Target, the HTH-type transcriptional regulator YesS from Trichococcus: MELARTFEEETKGQQLHQNQVVTEALAIIEKDYRTLSLEMLAQQLGFNKNYLGNLIKKETGDTFKQLLQRQRMLHAHHLLLYSNYSMEEISEEIGYLDTSYFFRSFKKTHGKTPGQIREEALHRDL

Starting antibody Fv: VH: QVQLVQSGAEVKKPGASVKVSCKASGYTFDDYPMNWVRQAPGQGLEWMGEIDIDTGDTYYDEKFQGRVTMTRDTSISTAYMELSRLRSDDTAVYYCARMEHGVSHRDAYWGQGTTVTVSS VL: DIQMTQSPSFLSASVGDRVTITCRASQSIYSSVAWYQQKPEKAPKRLIYKASTLDSGVPSRFSGSGSGTEFTLTISSLQPEDFATYYCQQKYSMPYTFGQGTKLEIK

Predicted starting complex, target first:
């Protein structure tokens, strides 16, 4: 009984620590997505890169790269709706060097081209 | 530190297939797409296609659609390009290349090239 | 597909000359151009990306300019090691087409 309770307490403590690490990682990803690498994130949090990548995948269901791309696409969508930025300006702002990569990634994520999204928003008076 | 090391030269007959490998080291293989470019003797550079390493999604120039297959094995950081139904005008040097894309400045890296000779 | 047309196709110049190579896109590609140098029997080496950004380790005598449809690569003072073929490449939309190349010969 005592051994089982101690094991359970250590397991709960380990899970809380892992949850806290992932929560902090997600916050950094949301803030710094434009320039962040897994190496930089691991160094900032004080972990081995492979361990952190695996932990993120385990706890969120998504890879570090997938989470970054999601953040970029969310910000691109916001800029399409609420700014006058050109497609090249949006691509640069969210950290893509190639505009064609932005278009492909955006269409894959949102199902429509950036132009279609902006056109629809203008006609619906968002 | 980044290296792309390609498989050796190949000699093929018309109608055969060739599969060129490109082993990457010195970077996170899954983070960058891989491009394939060829160059016939005395000719310019010709982009063939790109593979997204993380998803396996491929994008081919229509000139090669139906004859080219690009794949990868992430467990050994290796990309592959297979060209089928070879013709004599497929004689070329084939390059793999990591071309710049993403959030920060990154140098472009090219493999050493693989000579494929198709002789009738 | 976006066509990239380089001029001239061949260029002969002396050490110390200023050399300009031009690339024209069949439609606007904004600044999505890279320039490559290729020496005989070697893989291409990128010199410039986004029309005007110099790659690290590339000598400062190389520069790029332009936007939209017209782009230039300039070598301000030609050196013997600059004997090569030069290619522009658009990275705006797939297929990522190259120009036909400019072969630079040193007199």
């Amino acid at each position: 009984m005592e051994l089982a309770r101690t094991f359970e307490e250590e397991t709960k403590g380990q899970q809380l620590h892992q949850n806290q690490v992932v929560t902090e990682a997600l916050a950094i990803i949301e803030k710094d997505y434009r320039t962040l690498s897994l190496e930089m994130l691991a160094q900032q949090l004080g972990f081995n890169k492979n361990y952190l990548g695996n932990l993120i995948k385990k706890e969120t269901g998504d890879t570090f790269k997938q989470l970054l791309q999601r953040q970029r696409m969310l910000h691109a969508h916001h800029l399409l709706l609420y700014s006058n930025y050109s497609m090249e300006e949006i691509s640069e702002e969210i950290g893509y060097l190639d505009t064609s990569y932005f278009f492909r990634s955006f269409k894959k994520t949102h199902g429509k081209t950036p132009g279609q999204i902006r056109e629809e928003a203008l006609h619906r008076d968002l | 530190q980044v290296q792309l090391v390609q498989s050796g030269a190949e000699v093929k007959k018309p109608g055969a297939s060739v599969k060129v490998s490109c082993k990457a080291s010195g970077y996170t293989f899954d983070d960058y797409p891989m491009n394939w470019v060829r160059q016939a003797p005395g000719q310019g550079l010709e982009w063939m296609g790109e593979i997204d390493i993380d998803t396996g999604d491929t994008y081919y120039d229509e000139k090669f659609q139906g004859r080219v297959t690009m794949t990868r094995d992430t467990s050994i950081s290796t990309a592959y390009m297979e060209l089928s139904r070879l013709r004599s005008d497929d004689t070329a040097v084939y390059y793999c290349a990591r071309m710049e894309h993403g959030v920060s400045h990154r140098d472009a890296y090219w493999g050493q090239g693989t000579t494929v000779t198709v002789s009738s | 597909d976006i066509q990239m047309t380089q001029s001239p196709s061949f260029l002969s110049a002396s050490v110390g000359d200023r050399v300009t190579i031009t690339c024209r896109a069949s439609q606007s590609i904004y600044s999505s151009v890279a320039w490559y140098q290729q020496k005989p029997e070697k893989a291409p080496k990128r010199l410039i990306y986004k029309a005007s950004t110099l790659d690290s380790g590339v000598p400062s005598r190389f520069s790029g300019s332009g936007s939209g449809t017209e782009f230039t690569l300039t070598i301000s003072s030609l050196q013997p090691e600059d004997f090569a073929t030069y290619y522009c490449q658009q990275k705006y939309s797939m297929p990522y087409t190259f120009g036909q190349g400019t072969k630079l010969e040193i007199k």

The site includes a target loop from Gly95 to Asp98 and the helix after it, flanked by acidic Glu88 and Glu92 and basic Lys65, Arg104 and Lys108. Antibody residues always carry a heavy-chain or light-chain label, and all others belong to the target. Numbering is sequential along each chain. All structures and binding effects here are computed, and would need experiments to confirm them. Each variant is compared with the reference, the best design so far.

The first variant combines heavy-chain P33V/T55Y with light-chain K91S. The proline has no steady contact, the threonine grazes Lys108, and the lysine forms a salt bridge with Asp98. It behaves as a compromised binder in the prediction, so the starting design remains the reference. No reliable bound structure emerges, leaving the cause open.

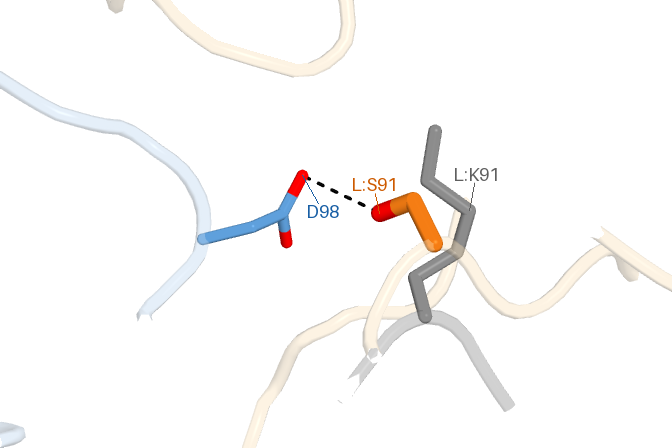
Light-chain K91S beside Asp98, with the old side chain in gray, the new one in orange and the target in blue. Throughout, dashed lines are the polar contacts of just the one model drawn; the description keeps to bonds found in a majority of the models.

Heavy-chain E100P/R106P with light-chain S32Q replaces a glutamate resting on Leu97, an arginine without a steady partner and a serine brushing Thr99. The prediction is a gain in affinity, and this becomes the reference. The glutamine packs against Asp98 and hydrogen-bonds to the Thr99 backbone. Both prolines make only glancing contact, but heavy-chain His101 gains hydrogen bonds to Asp98 and the Leu97 backbone. Proline restricts backbone motion, so the pair may hold CDR-H3 in a suitable shape.

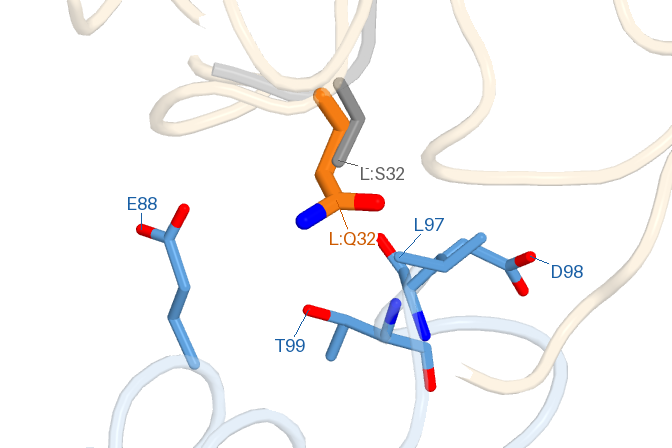
Light-chain S32Q among Glu88, Leu97, Asp98 and Thr99.

Heavy-chain H101I/V103I changes a histidine touching Asp98 and Tyr101 and a valine touching Gly95 and Leu97. Following these substitutions, the antibody is expected to bind more tightly, and both are kept. The backbone hydrogen bonds to Leu97 and Gly95 survive. Heavy-chain Ile101 lies against Tyr96 and Tyr101, while heavy-chain Ile103 also reaches Arg34 and Thr35. Broader nonpolar packing probably outweighs the histidine's lost hydrogen bond to Asp98.

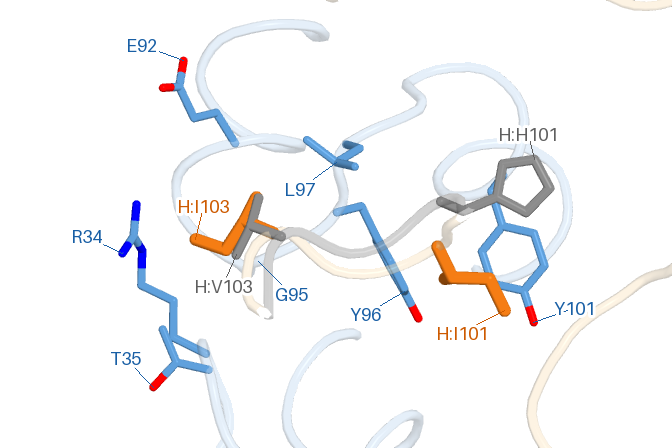
Heavy-chain H101I/V103I with Arg34, Thr35, Gly95, Tyr96, Leu97 and Tyr101.

Light-chain Q32H/K50V replaces the glutamine, now hydrogen-bonded to Glu88 and the Thr99 backbone, and a lysine that pairs with Glu92 and leans on Leu97. The antibody is predicted to bind far less strongly, and the reference stands. There is no dependable pose to inspect, but valine cannot form the salt bridge, and histidine may not reproduce the glutamine's bonding geometry.

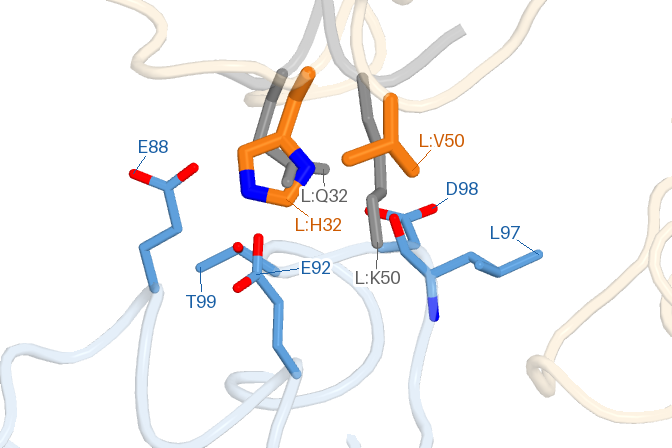
Light-chain Q32H/K50V near Glu88, Glu92, Leu97 and Thr99.

Heavy-chain D54W/I103L with light-chain Q32R alters an aspartate paired with Lys65, the isoleucine spanning Arg34 and the target loop, and the same glutamine. With these in place, modelled engagement is worse, and none is kept. The arginine makes a salt bridge with Glu88 and new hydrogen bonds, but the tryptophan finds no steady partner and the leucine misses Arg34. Heavy-chain Glu50 also ends up near the like-charged Asp98. These costs seem to exceed whatever the arginine adds.

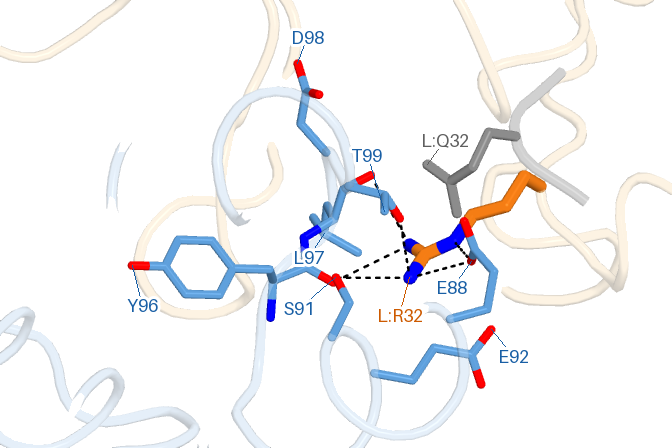
Light-chain Q32R with target Glu88, Ser91, Tyr96, Leu97 and Thr99.

In heavy-chain D30T/P33L with light-chain M94L, the old aspartate skims Lys65, the proline has no regular partner and the methionine grazes Arg104. This variant is predicted to bind more avidly and becomes the reference. The threonine's backbone hydrogen-bonds to Lys65, heavy-chain Leu33 meets Tyr101, and light-chain Leu94 lies against Arg104. Heavy-chain Asp52 also gains a hydrogen bond to Tyr101. Filling loosely packed spots is a plausible explanation, though no single substitution can take the credit.

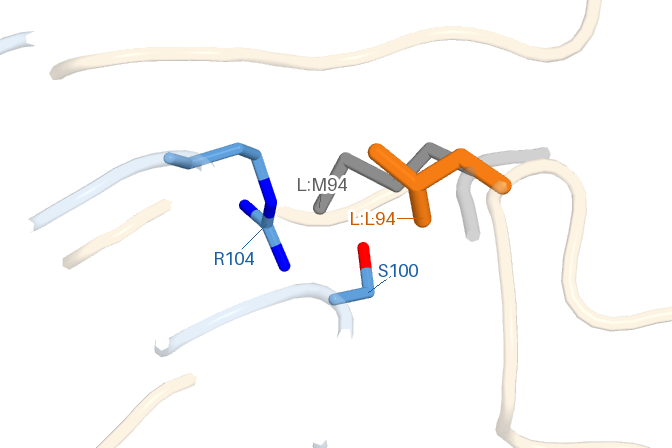
Light-chain M94L beside Ser100 and Arg104.

Heavy-chain T55E with light-chain S31R changes a threonine at the edge of Lys108 and a serine whose backbone bonds to Glu88. The variant behaves as the reference's equal in the prediction and is not adopted. The glutamate pairs with Lys108 and the arginine with Glu92, but hydrogen bonds from heavy-chain Thr30 to Lys65 and light-chain Gln32 to Glu88 disappear. The exchanges may simply cancel.

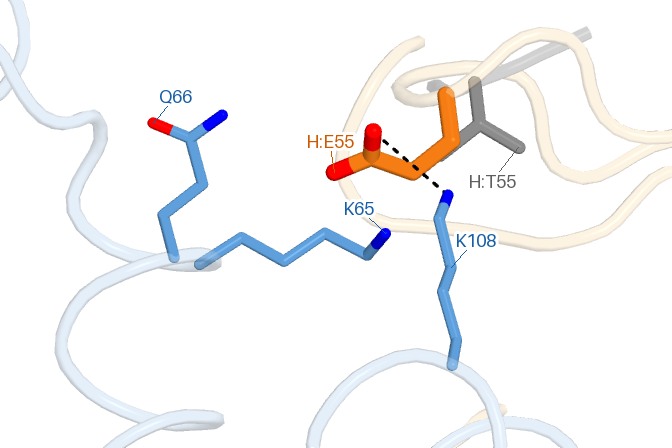
Heavy-chain T55E with Lys65, Gln66 and Lys108.

Heavy-chain I101V with light-chain Q32T replaces the isoleucine against Tyr96 and Tyr101 and the glutamine, currently bonded to Glu88 and the Leu97 backbone. The computed result is a large loss in affinity, so the reference stays. Valine keeps the isoleucine's contacts, whereas threonine only brushes Thr99, and light-chain Lys91 loses its salt bridge with Asp98. That points toward the missing reach of glutamine, although thinner packing by valine could contribute.

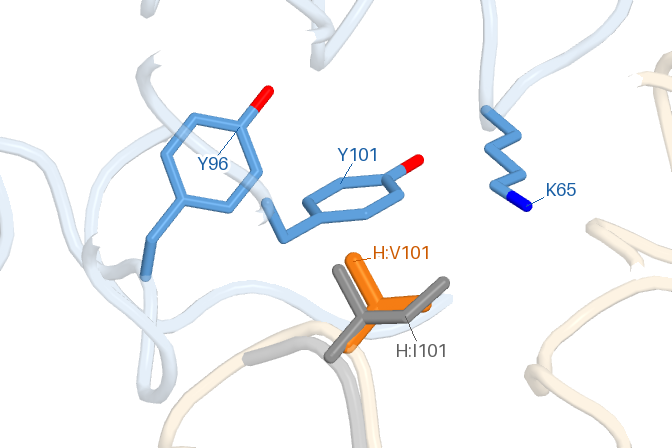
Heavy-chain I101V with Lys65, Tyr96 and Tyr101.

Heavy-chain L33R with light-chain S93L changes the leucine on Tyr101 and a serine just touching Ser100. Following this pair, the antibody is expected to bind far less tightly, and neither is retained. The new leucine meets Phe103. The arginine still touches Tyr101 and pairs with Asp98, but also sits close to Arg104. Repulsion, plus the cost of taking a charge out of water, may overwhelm the added contacts.

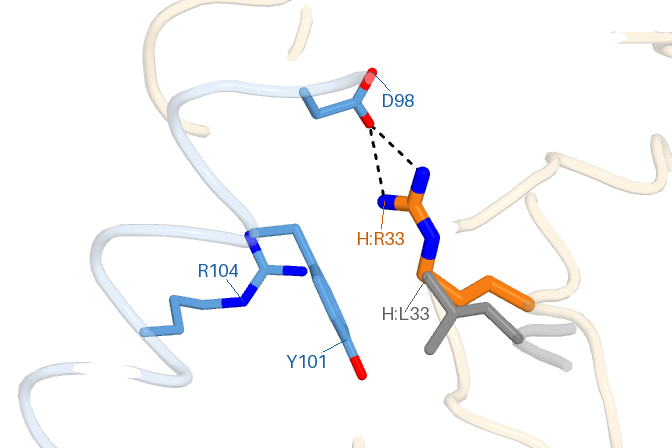
Heavy-chain L33R among Asp98, Tyr101 and Arg104.

Light-chain K91R/Y96L replaces the lysine paired with Asp98 and a tyrosine that touches Ser100 and hydrogen-bonds to Arg104. Bearing both, the antibody is predicted to bind more strongly, making this the reference. The arginine keeps the salt bridge and adds backbone hydrogen bonding with Ser100, which the leucine hardly touches. Light-chain Tyr30 and Gln32 also gain packing. The pair may let the light chain settle more snugly.

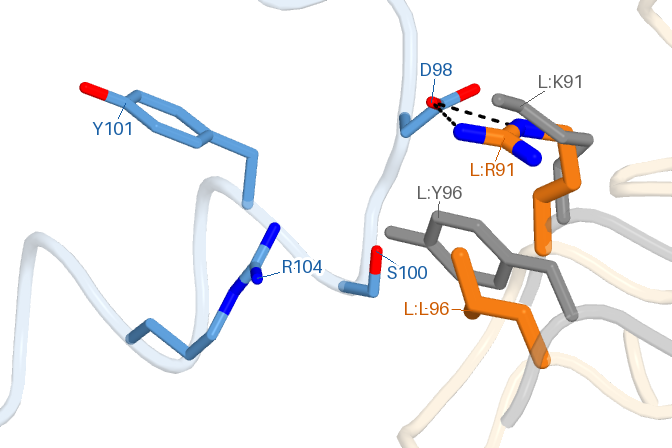
Light-chain K91R/Y96L with Asp98, Ser100, Tyr101 and Arg104.

Heavy-chain D52N/T55D with light-chain R91T alters an aspartate bonded to Lys65 and Tyr101, the threonine near Lys108, and that arginine. The target is engaged about as well as before in the model, and the reference is unchanged. Light-chain Thr91 retains the Asp98 packing and Ser100 bonds, and the asparagine still bonds to Tyr101. Salt bridges lost at those positions may be offset by new ones, from heavy-chain Asp55 to Lys108 and heavy-chain Asp31 to Lys65.

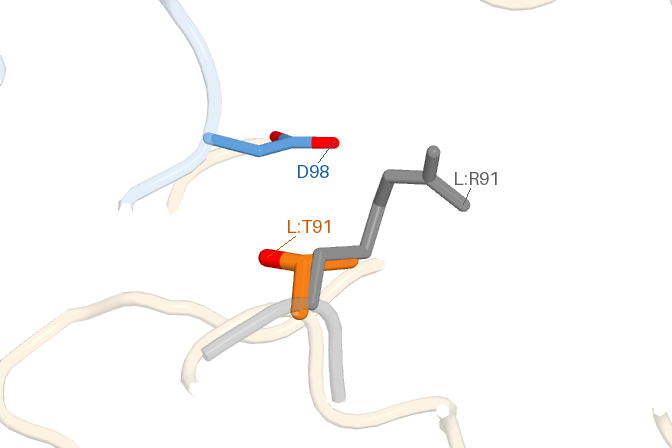
Light-chain R91T beside Asp98.

Heavy-chain G102V with light-chain Y30G/R91T changes a glycine skimming Gly95 and Leu97, a tyrosine lying on Ser86 and Glu88, and again the arginine on Asp98. By prediction, it may well bind just as before, and it is not carried forward. The valine reaches Tyr96, while the new glycine gives up most of the tyrosine's contact. Threonine again preserves the Ser100 bonds, suggesting that charge is dispensable here in this setting.

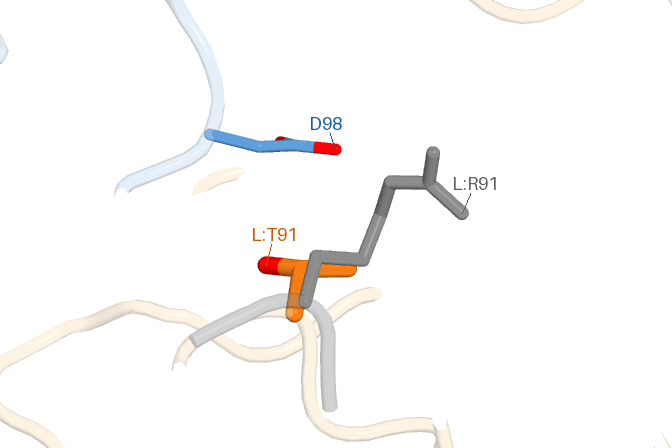
Light-chain R91T and target Asp98.

Heavy-chain I103Y with light-chain Y30K/R91Y replaces the isoleucine nestled among Arg34, Thr35 and the target loop, the tyrosine on Ser86 and Glu88, and the arginine on Asp98. The variant behaves as a severely compromised binder in the calculation and is dropped. It cannot be placed reliably on the target, so crowding by the new aromatic rings is only a guess.

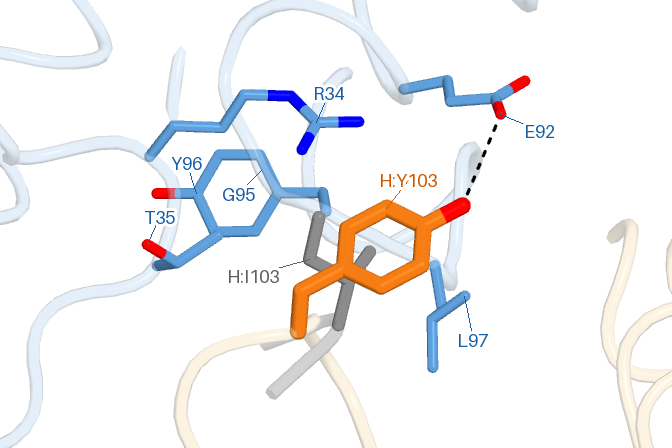
Heavy-chain I103Y with Arg34, Thr35, Gly95, Tyr96 and Leu97.

Heavy-chain G102R/S104G with light-chain R91L changes the glycine beside the target loop, a serine bonded to the Thr35 backbone, and the arginine on Asp98. The prediction is a loss in affinity, and the reference holds. Leucine keeps the Ser100 bonds without the salt bridge, much as threonine does. The new arginine makes only glancing contacts, the serine's bond vanishes, and heavy-chain Ile103 leaves Arg34 and Thr35, so the CDR-H3 changes look the likelier cause.

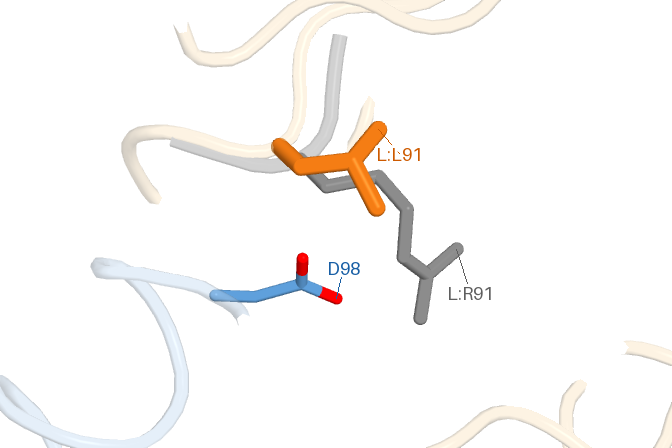
Light-chain R91L beside Asp98.

Heavy-chain G102S with light-chain L94Y replaces the same lightly touching glycine and the leucine on Arg104. The antibody is then expected to bind about as tightly as the reference, which stays. The serine remains peripheral, while the tyrosine packs against Ser100 and Arg104 and hydrogen-bonds to the latter. Heavy-chain Tyr59 loses its own Arg104 contact, so one tyrosine may merely stand in for another.

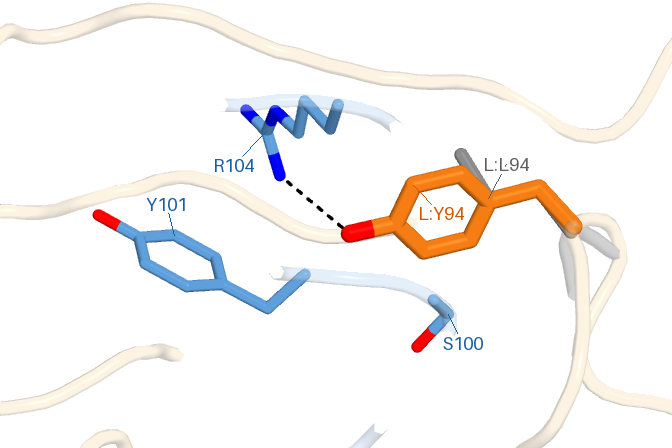
Light-chain L94Y with Ser100, Tyr101 and Arg104.

Heavy-chain H105Q with light-chain Y30G changes a histidine grazing Ser37 and the tyrosine on Ser86 and Glu88. The model suggests it may well bind just as before, and neither substitution is adopted. The glutamine has no steady contact and the glycine scarcely reaches Glu88. Both positions probably contribute little, though new Leu97 contacts from light-chain Gln32 and Lys50 could mask a cost.

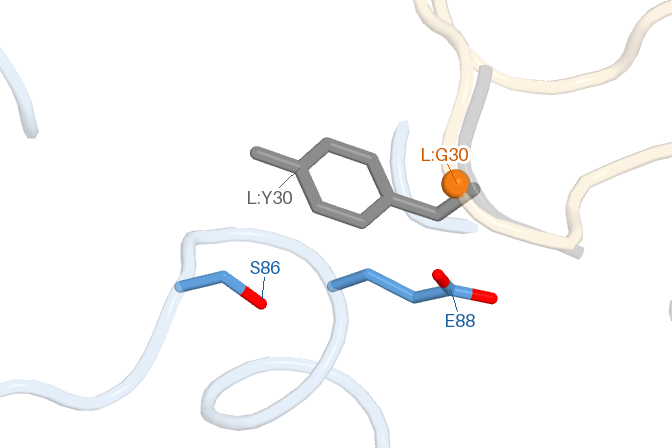
Light-chain Y30G beside Ser86 and Glu88.

The best design overall carries heavy-chain D30T/P33L/E100P/H101I/V103I/R106P and light-chain S32Q/K91R/M94L/Y96L, and is predicted to bind far better than the start.

Its sequence: VH: QVQLVQSGAEVKKPGASVKVSCKASGYTFTDYLMNWVRQAPGQGLEWMGEIDIDTGDTYYDEKFQGRVTMTRDTSISTAYMELSRLRSDDTAVYYCARMPIGISHPDAYWGQGTTVTVSS VL: DIQMTQSPSFLSASVGDRVTITCRASQSIYSQVAWYQQKPEKAPKRLIYKASTLDSGVPSRFSGSGSGTEFTLTISSLQPEDFATYYCQQRYSLPLTFGQGTKLEIK

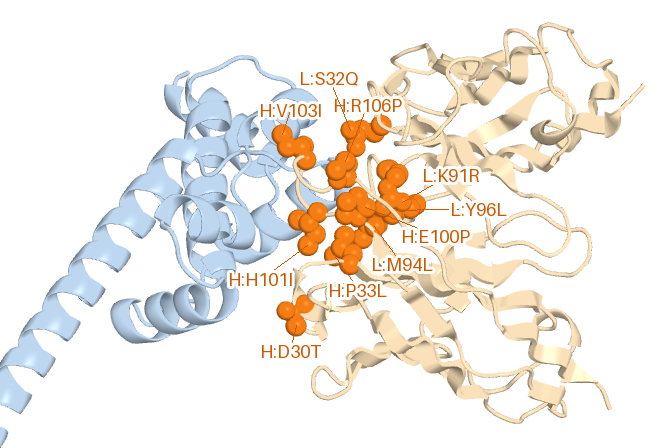
The whole final complex, with the target in pale blue, the antibody in pale orange and side chains that differ from the start as orange spheres.

The predictions favor a nonpolar CDR-H3 against Gly95, Tyr96 and Leu97: isoleucines at heavy-chain 101 and 103, backbone-bonded to that loop and flanked by prolines at heavy-chain 100 and 106. They also favor leucine at heavy-chain 33 against Tyr101, leucine or tyrosine at light-chain 94 against Arg104, and glutamine at light-chain 32 reaching Glu88 and Thr99. At light-chain 91, arginine or threonine can supply Asp98 packing and backbone bonds to Ser100. Around this core, heavy-chain acidic residues meet Lys65, Arg104 and Lys108, and light-chain Lys50 meets Glu92.

Because the substitutions come in groups, these preferences are inferences. With that caveat, the predictions argue against replacing light-chain Gln32, placing a positive charge at heavy-chain 33, or putting large aromatics at heavy-chain 54, heavy-chain 103 or light-chain 91. Extra salt bridges at the rim bring no clear predicted benefit, so preserving the central packing and backbone hydrogen bonds comes first.